Side-chain replacements in a minibinder against thioredoxin

The starting design was an 87-residue minibinder that laid one strand along a loop of thioredoxin, with a helix and a neighbouring strand covering the surface around it. All structures and binding outcomes here came from computation, and none was measured.

Target sequence: MSVQDVTSDTFRDTVVDASGPVLVDFWASWCGPCRKLAPVIDELAAEMGDRVTFAKVDVEEQQALAAMFQILSIPALLIFKDGKKVDEIIGARPKAEIRQRLEAHL

Starting design: GKNREKKKLRFLKGKSGLIFQEPLENEEVYFEFIERYLKLREKGEIIPLKSEKDVEELFKKAGYKVLSAKEKRVGDYLEVDYEVIDQ

The two are predicted to dock like this:
Amino acid sequence: MSVQDVTSDTFRDTVVDASGPVLVDFWASWCGPCRKLAPVIDELAAEMGDRVTFAKVDVEEQQALAAMFQILSIPALLIFKDGKKVDEIIGARPKAEIRQRLEAHL
Amino acid sequence: GKNREKKKLRFLKGKSGLIFQEPLENEEVYFEFIERYLKLREKGEIIPLKSEKDVEELFKKAGYKVLSAKEKRVGDYLEVDYEVIDQ
């Protein structure tokens, strides 16, 4: 499975209405740590993609979504389940930590 | 406390307003500030960040004093380095 680009128009269908947990990666092209985290998220999507939906939001293109979730710092990984945020991982954390947090919501 | 070491955090300014990039160094300072920010957010005490004055107010609410802010243009974005003291 691949990481889906999400916009304000697709957020409800992809994240809110998803069956199962959703990880949303808030990022920007100018963010070096975000670029380092991206391949880690791609690996997790390949390994867990049928159990977890993986999405990403460009905070420069999707300013309304970034404001809605009060994104102060990136990278930021928000985990949603049943239409609500259940976890938030700020900063580029190790793959094992991200996996553990996702597994806690399965 | 009595140990008032200067601490450095970096903001970037783009179309989306002020959003921190995780720093490549001083990660302890970054994570401590983020923890304090999350507590303020839980209390409903966050203001929209539209200017450097709003950032200074956020630092003050989080228990810091802002000593300086230095800007540097990076392509279409500005880097703003804050030096703060933990109060």

The binder's second strand and the following loop made backbone hydrogen bonds, from F20 to target L72 and I74 and from E22 to target I74. Binder L12, I19, Q21 and Y77 gathered around target W30, while binder K15 and S16 reached target E60 and Q63. Along the binder's first helix, Y30 hydrogen-bonded to target S73, F33 and Y37 covered target L72, I34 rested on target I90, and R41 formed a salt bridge with target E88. Each mutant was built on, and compared with, the best design so far, called the template. All replacements were in the binder.

The first mutant combined G14L and F20L, and its predicted affinity was higher. Glycine 14 had only grazed target E60, whereas leucine supplied a side chain that lay against target Q63. L20 kept the backbone pairing with target L72 and I74 and added a backbone hydrogen bond to S73. Binder K15 and S16 lost their hydrogen bonds to target E60. Neither replacement could be credited separately, and both entered the template.

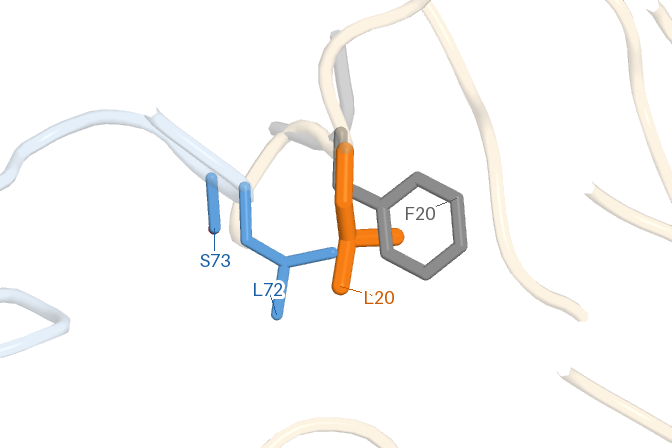
F20L beside target L72 and S73, with the old side chain in gray, the new one in orange and target residues in blue. Each close-up shows one of several predicted models, with close polar atoms joined by dashes; the text counts only contacts that most of the models share.

I34F was predicted to be strongly deleterious. Isoleucine had sat against target I90, and with phenylalanine the binder could not be placed reliably on the target. The ring may have been too bulky for the space under the helix, though there were no dependable contacts to confirm this. The template kept I34.

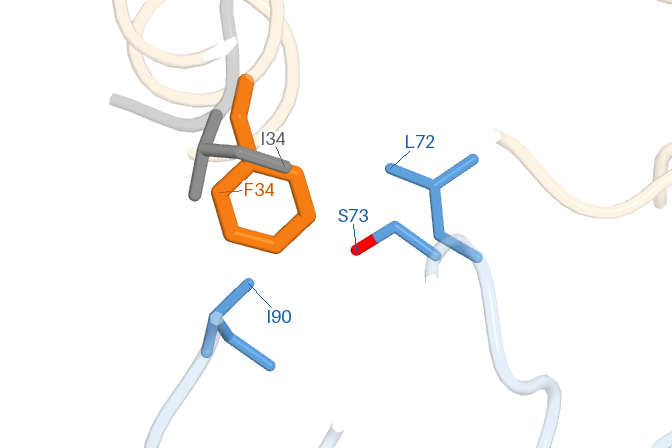
I34F with target L72, S73 and I90.

K15T left predicted affinity essentially unchanged and was not adopted. Lysine had bonded to target Q63 through its backbone, and threonine also hydrogen-bonded to that residue. The long, charged side chain therefore seemed to contribute little in this loop.

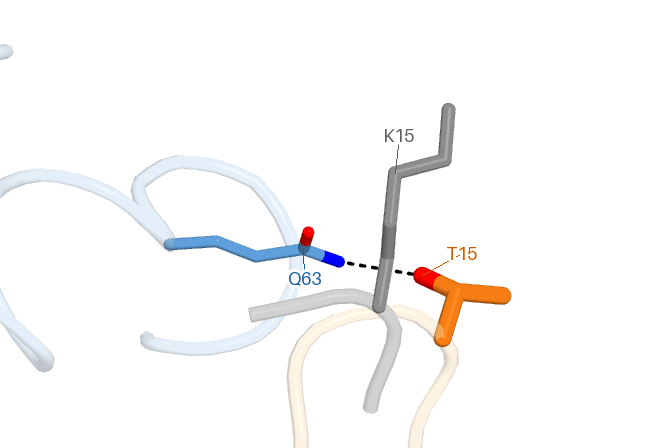
K15T next to target Q63.

L12T, in the first strand, was predicted to boost binding and was carried forward. Both leucine and threonine lay against target W30, and nearby binder L14 gained contact with target E60. Threonine's branched side chain suits a strand and may have helped position this segment, but the contacts gave no firm explanation.

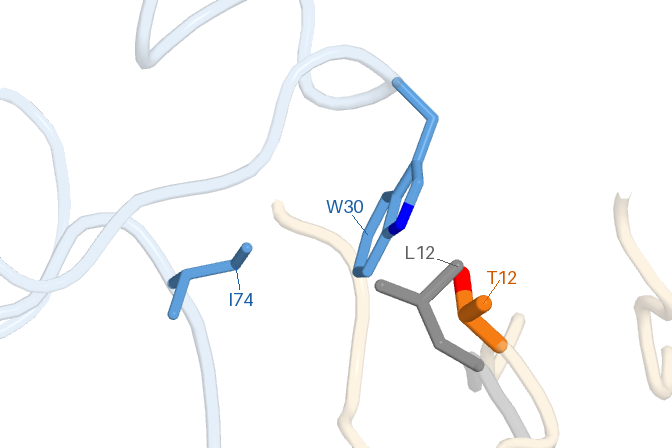
L12T near target W30 and I74.

With Y77R, predicted affinity was higher, and the mutant became the template. Tyrosine in the fourth strand had touched target W30 and E60, while arginine kept only W30. Arginine can lie favorably against a tryptophan ring, and its positive charge might have suited the acidic E60 nearby, although no salt bridge appeared.

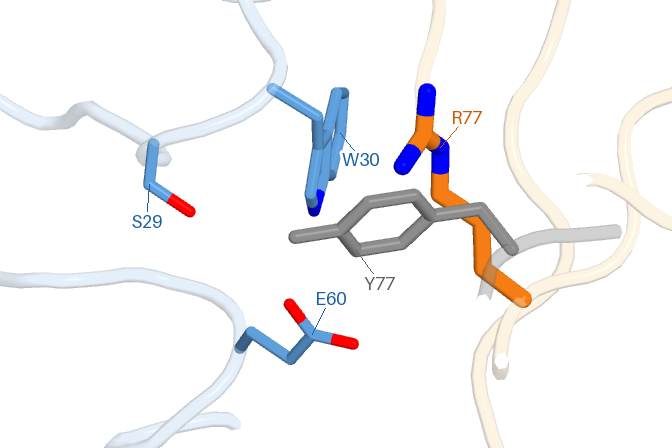
Y77R with target S29, W30 and E60.

E22D was predicted to diminish binding sharply, so glutamate stayed. The shorter residue preserved the hydrogen bonds to the backbone of target I74 and A92 and still touched P33, but it exchanged close packing against G91 and A92 for contact with P75. Since the charge was the same, glutamate's extra methylene probably mattered for fitting against the target's G91–A92 loop.

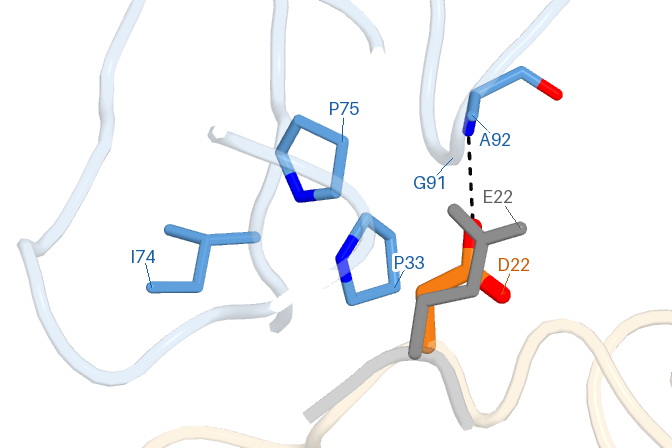
E22D among target P33, I74, P75, G91 and A92.

L14Y and I46M together gave a much lower predicted affinity, and neither was kept. Tyrosine retained leucine's contacts with target E60 and Q63 and added a hydrogen bond to W30, while either residue at position 46 merely brushed target Q70. Elsewhere, binder K15 and S16 lost their backbone bonds to target Q63, and binder E22 lost its packing against target A92. The larger ring may have displaced the adjacent loop, but its effect was not isolated.

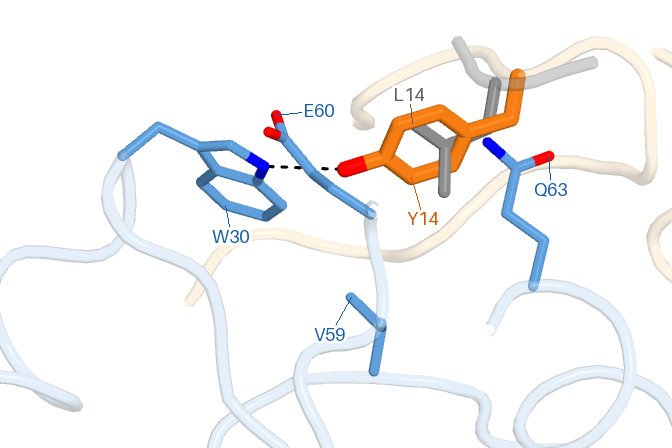
L14Y with target W30, V59, E60 and Q63.

The mutant carrying F31E and L49I was predicted to be neutral, leaving the template as it was. Phenylalanine had lain across target G91 and R93, whereas glutamate hardly reached R93 and made no salt bridge despite its opposite charge. Position 49 stayed at the fringe of target L72. Binder L38 gained contact with target I90, which might have offset a small loss.

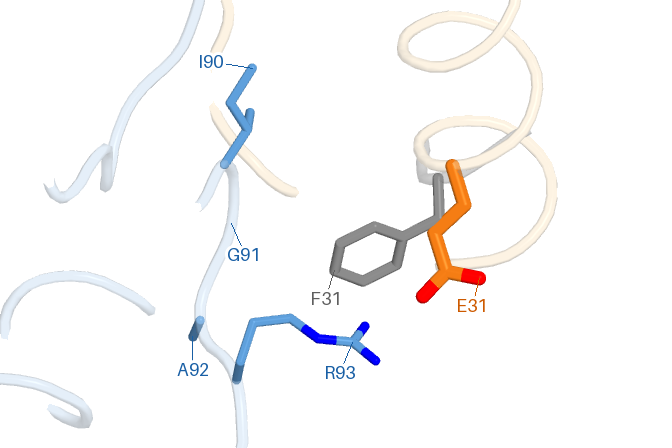
F31E beside target I90, G91, A92 and R93.

Pairing Y37F with L58A was predicted to diminish binding greatly, and both were dropped. The ring at position 37 still covered target L72, but alanine gave up leucine's marginal contact with that residue, and binder F31 came away from target R93. These modest changes did not account for so large an effect. Shortening L58 may have loosened the binder's own core, or the tyrosine hydroxyl may have mattered.

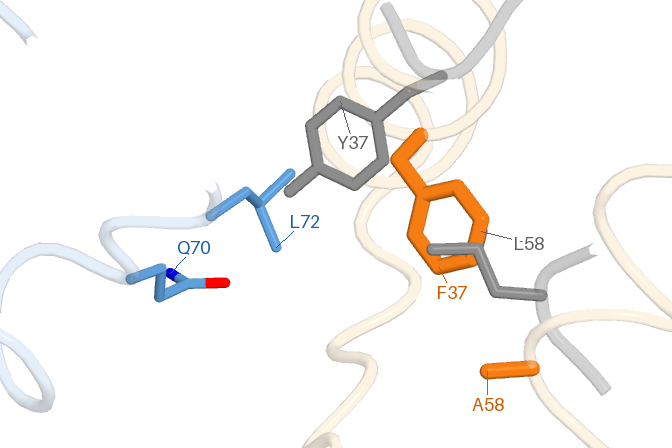
Y37F and L58A near target Q70 and L72.

Q21V with R41N was predicted to be highly deleterious and was set aside. In the template, Q21 had leaned on target W30, and R41 had formed a salt bridge with target E88 while lying near the like-charged K85. No trustworthy bound arrangement emerged for the mutant. Both new side chains were shorter and may have fallen short of their partners, but the loss could not be assigned to either.

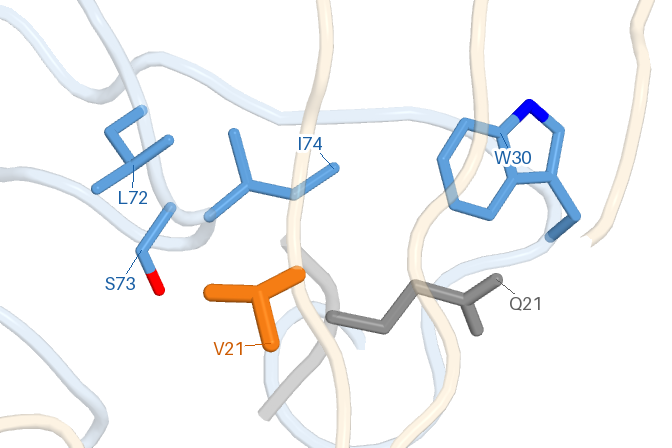
Q21V with target W30, L72, S73 and I74.

F31N made no appreciable difference to predicted affinity, and the template retained phenylalanine. Asparagine had no persistent contact with the target, so the ring's contacts with target G91 and R93 appeared dispensable. This agreed with the earlier mutant that placed glutamate here.

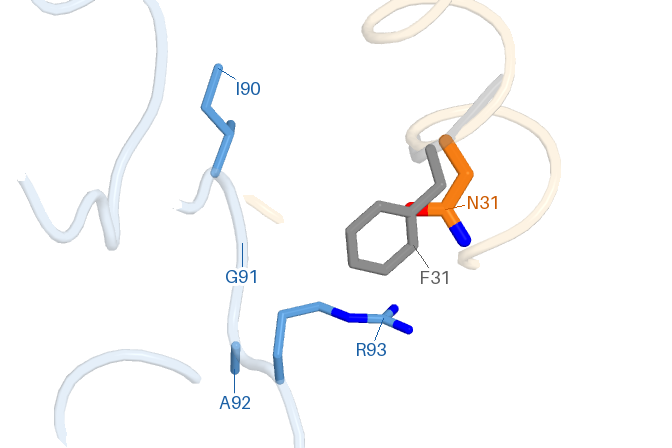
F31N alongside target I90, G91, A92 and R93.

For I34T, predicted affinity was far lower, and isoleucine remained. Threonine still touched target I90, but offered a smaller, more polar surface to a hydrophobic partner. Distant contacts also shifted, with binder K15 losing its bond to target Q63 and binder L20 taking over target V59 from I19. Taken with I34F, this suggested that the site needed both the size and the nonpolar character of isoleucine.

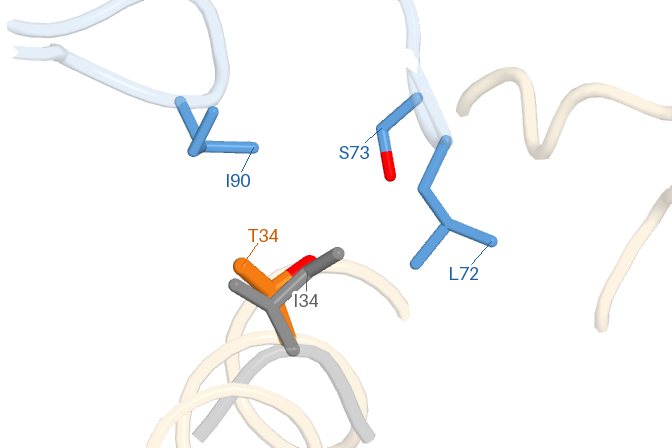
I34T near target L72, S73 and I90.

E22W was predicted to diminish binding severely and was not retained. Tryptophan touched target P33 and G91 but lost glutamate's hydrogen bonds to target I74 and A92. Binder L20 also lost its backbone bond to target I74, and binder Q21 left target W30. The bulky ring probably pried up this end of the strand, at a cost that new contacts along the helix did not repay.

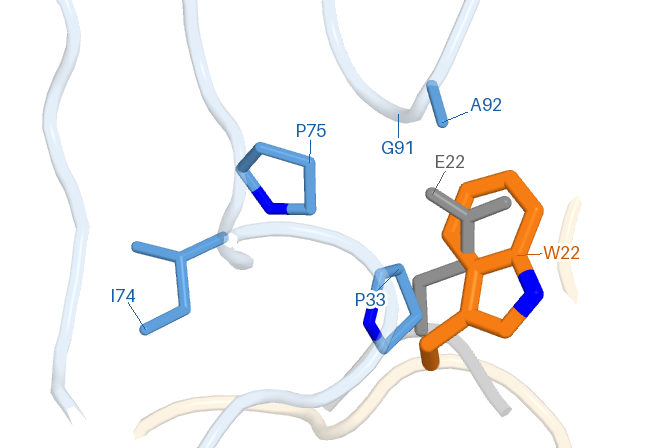
E22W among target P33, I74, P75, G91 and A92.

L20I was predicted to be neutral, so leucine stayed in the template. The backbone pairing of this position with target L72 and I74 disappeared, and isoleucine instead nestled against target V59, S73 and I74. Binder L18 gained contacts with target Q63 and A67, while binder K15 lost its bond to Q63. New packing may have roughly balanced the missing hydrogen bonds.

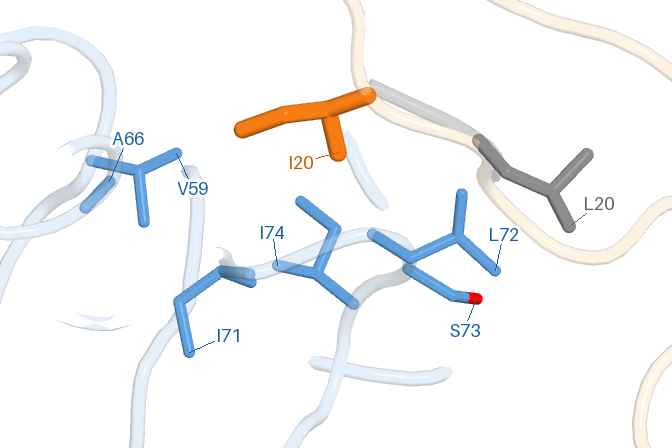
L20I with target V59, A66, I71, L72, S73 and I74.

The combination of L20N and F31R was predicted to be beneficial and became the template. Asparagine kept the backbone pairing with target L72 and I74 and made a hydrogen bond to S73, a suitably polar partner. Arginine gave up the phenylalanine contacts and placed a positive charge near target R93, normally a liability, yet binder E27 gained a salt bridge to R93. Binder F33 also gained contact with target L72. The earlier tolerance at position 31 made N20 a plausible contributor, but the replacements were not tested apart.

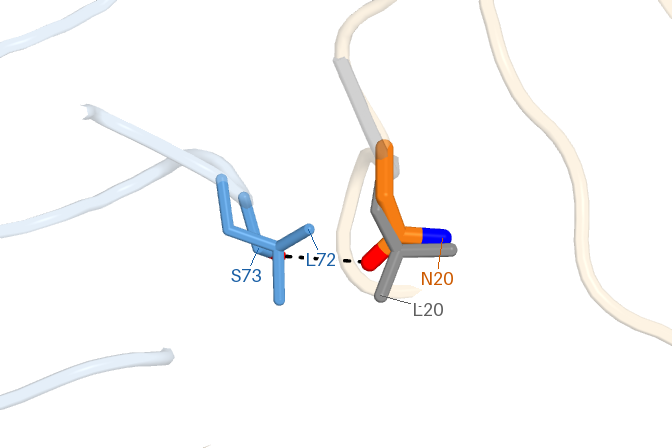
L20N beside target L72 and S73.

E22D was tried on this template, and predicted affinity was lower. Aspartate held the hydrogen bonds to target I74 and A92 and this time touched G91 as well as P33. It again lost close packing against target A92, and binder L24 parted from target G32. Seeing a loss on two templates strengthened the inference that side-chain length mattered, and E22 was kept.

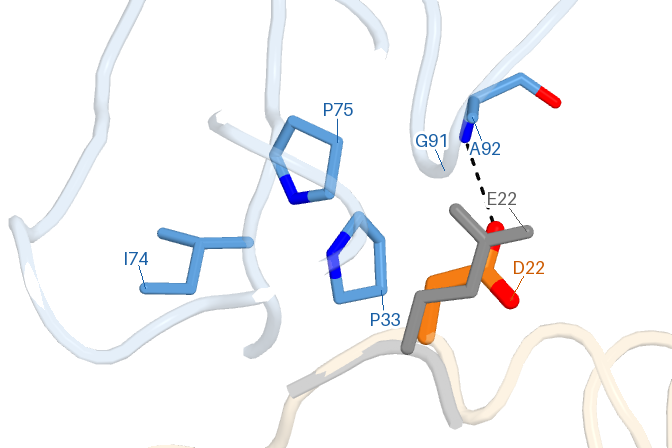
E22D with target P33, I74, P75, G91 and A92.

The best design overall carried L12T, G14L, F20N, F31R and Y77R relative to the start, with position 20 having passed through leucine. Its predicted affinity was far higher than that of the starting design, and its interface was modelled with confidence.

Final design: GKNREKKKLRFTKLKSGLINQEPLENEEVYREFIERYLKLREKGEIIPLKSEKDVEELFKKAGYKVLSAKEKRVGDRLEVDYEVIDQ

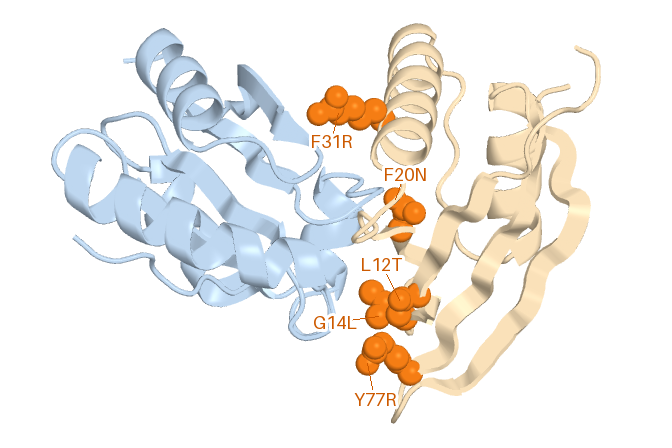
The whole final complex, with the target in pale blue, the binder in pale orange and the side chains that differ from the start as orange spheres.

Overall, the predictions favored a binder strand paired with the backbone of target L72 to I74. The clearest side-chain requirements were glutamate at binder position 22, long enough to fit against target G91 and A92, and isoleucine at 34, against target I90. Around target W30 they favored threonine at 12 and arginine at 77. The best design also placed leucine at 14 against target E60 and Q63, and a hydrogen-bonding asparagine at 20 beside target S73, though each arrived with another replacement. Binder positions 15 and 31 tolerated change.

The predictions argued against shortening E22 or replacing it with a bulky ring, and against an aromatic or polar residue at 34. On the less specific evidence of paired replacements, they also favored avoiding tyrosine at 14 and preserving binder Q21 against target W30, binder Y37 and L58 near target L72, and the salt bridge from binder R41 to target E88.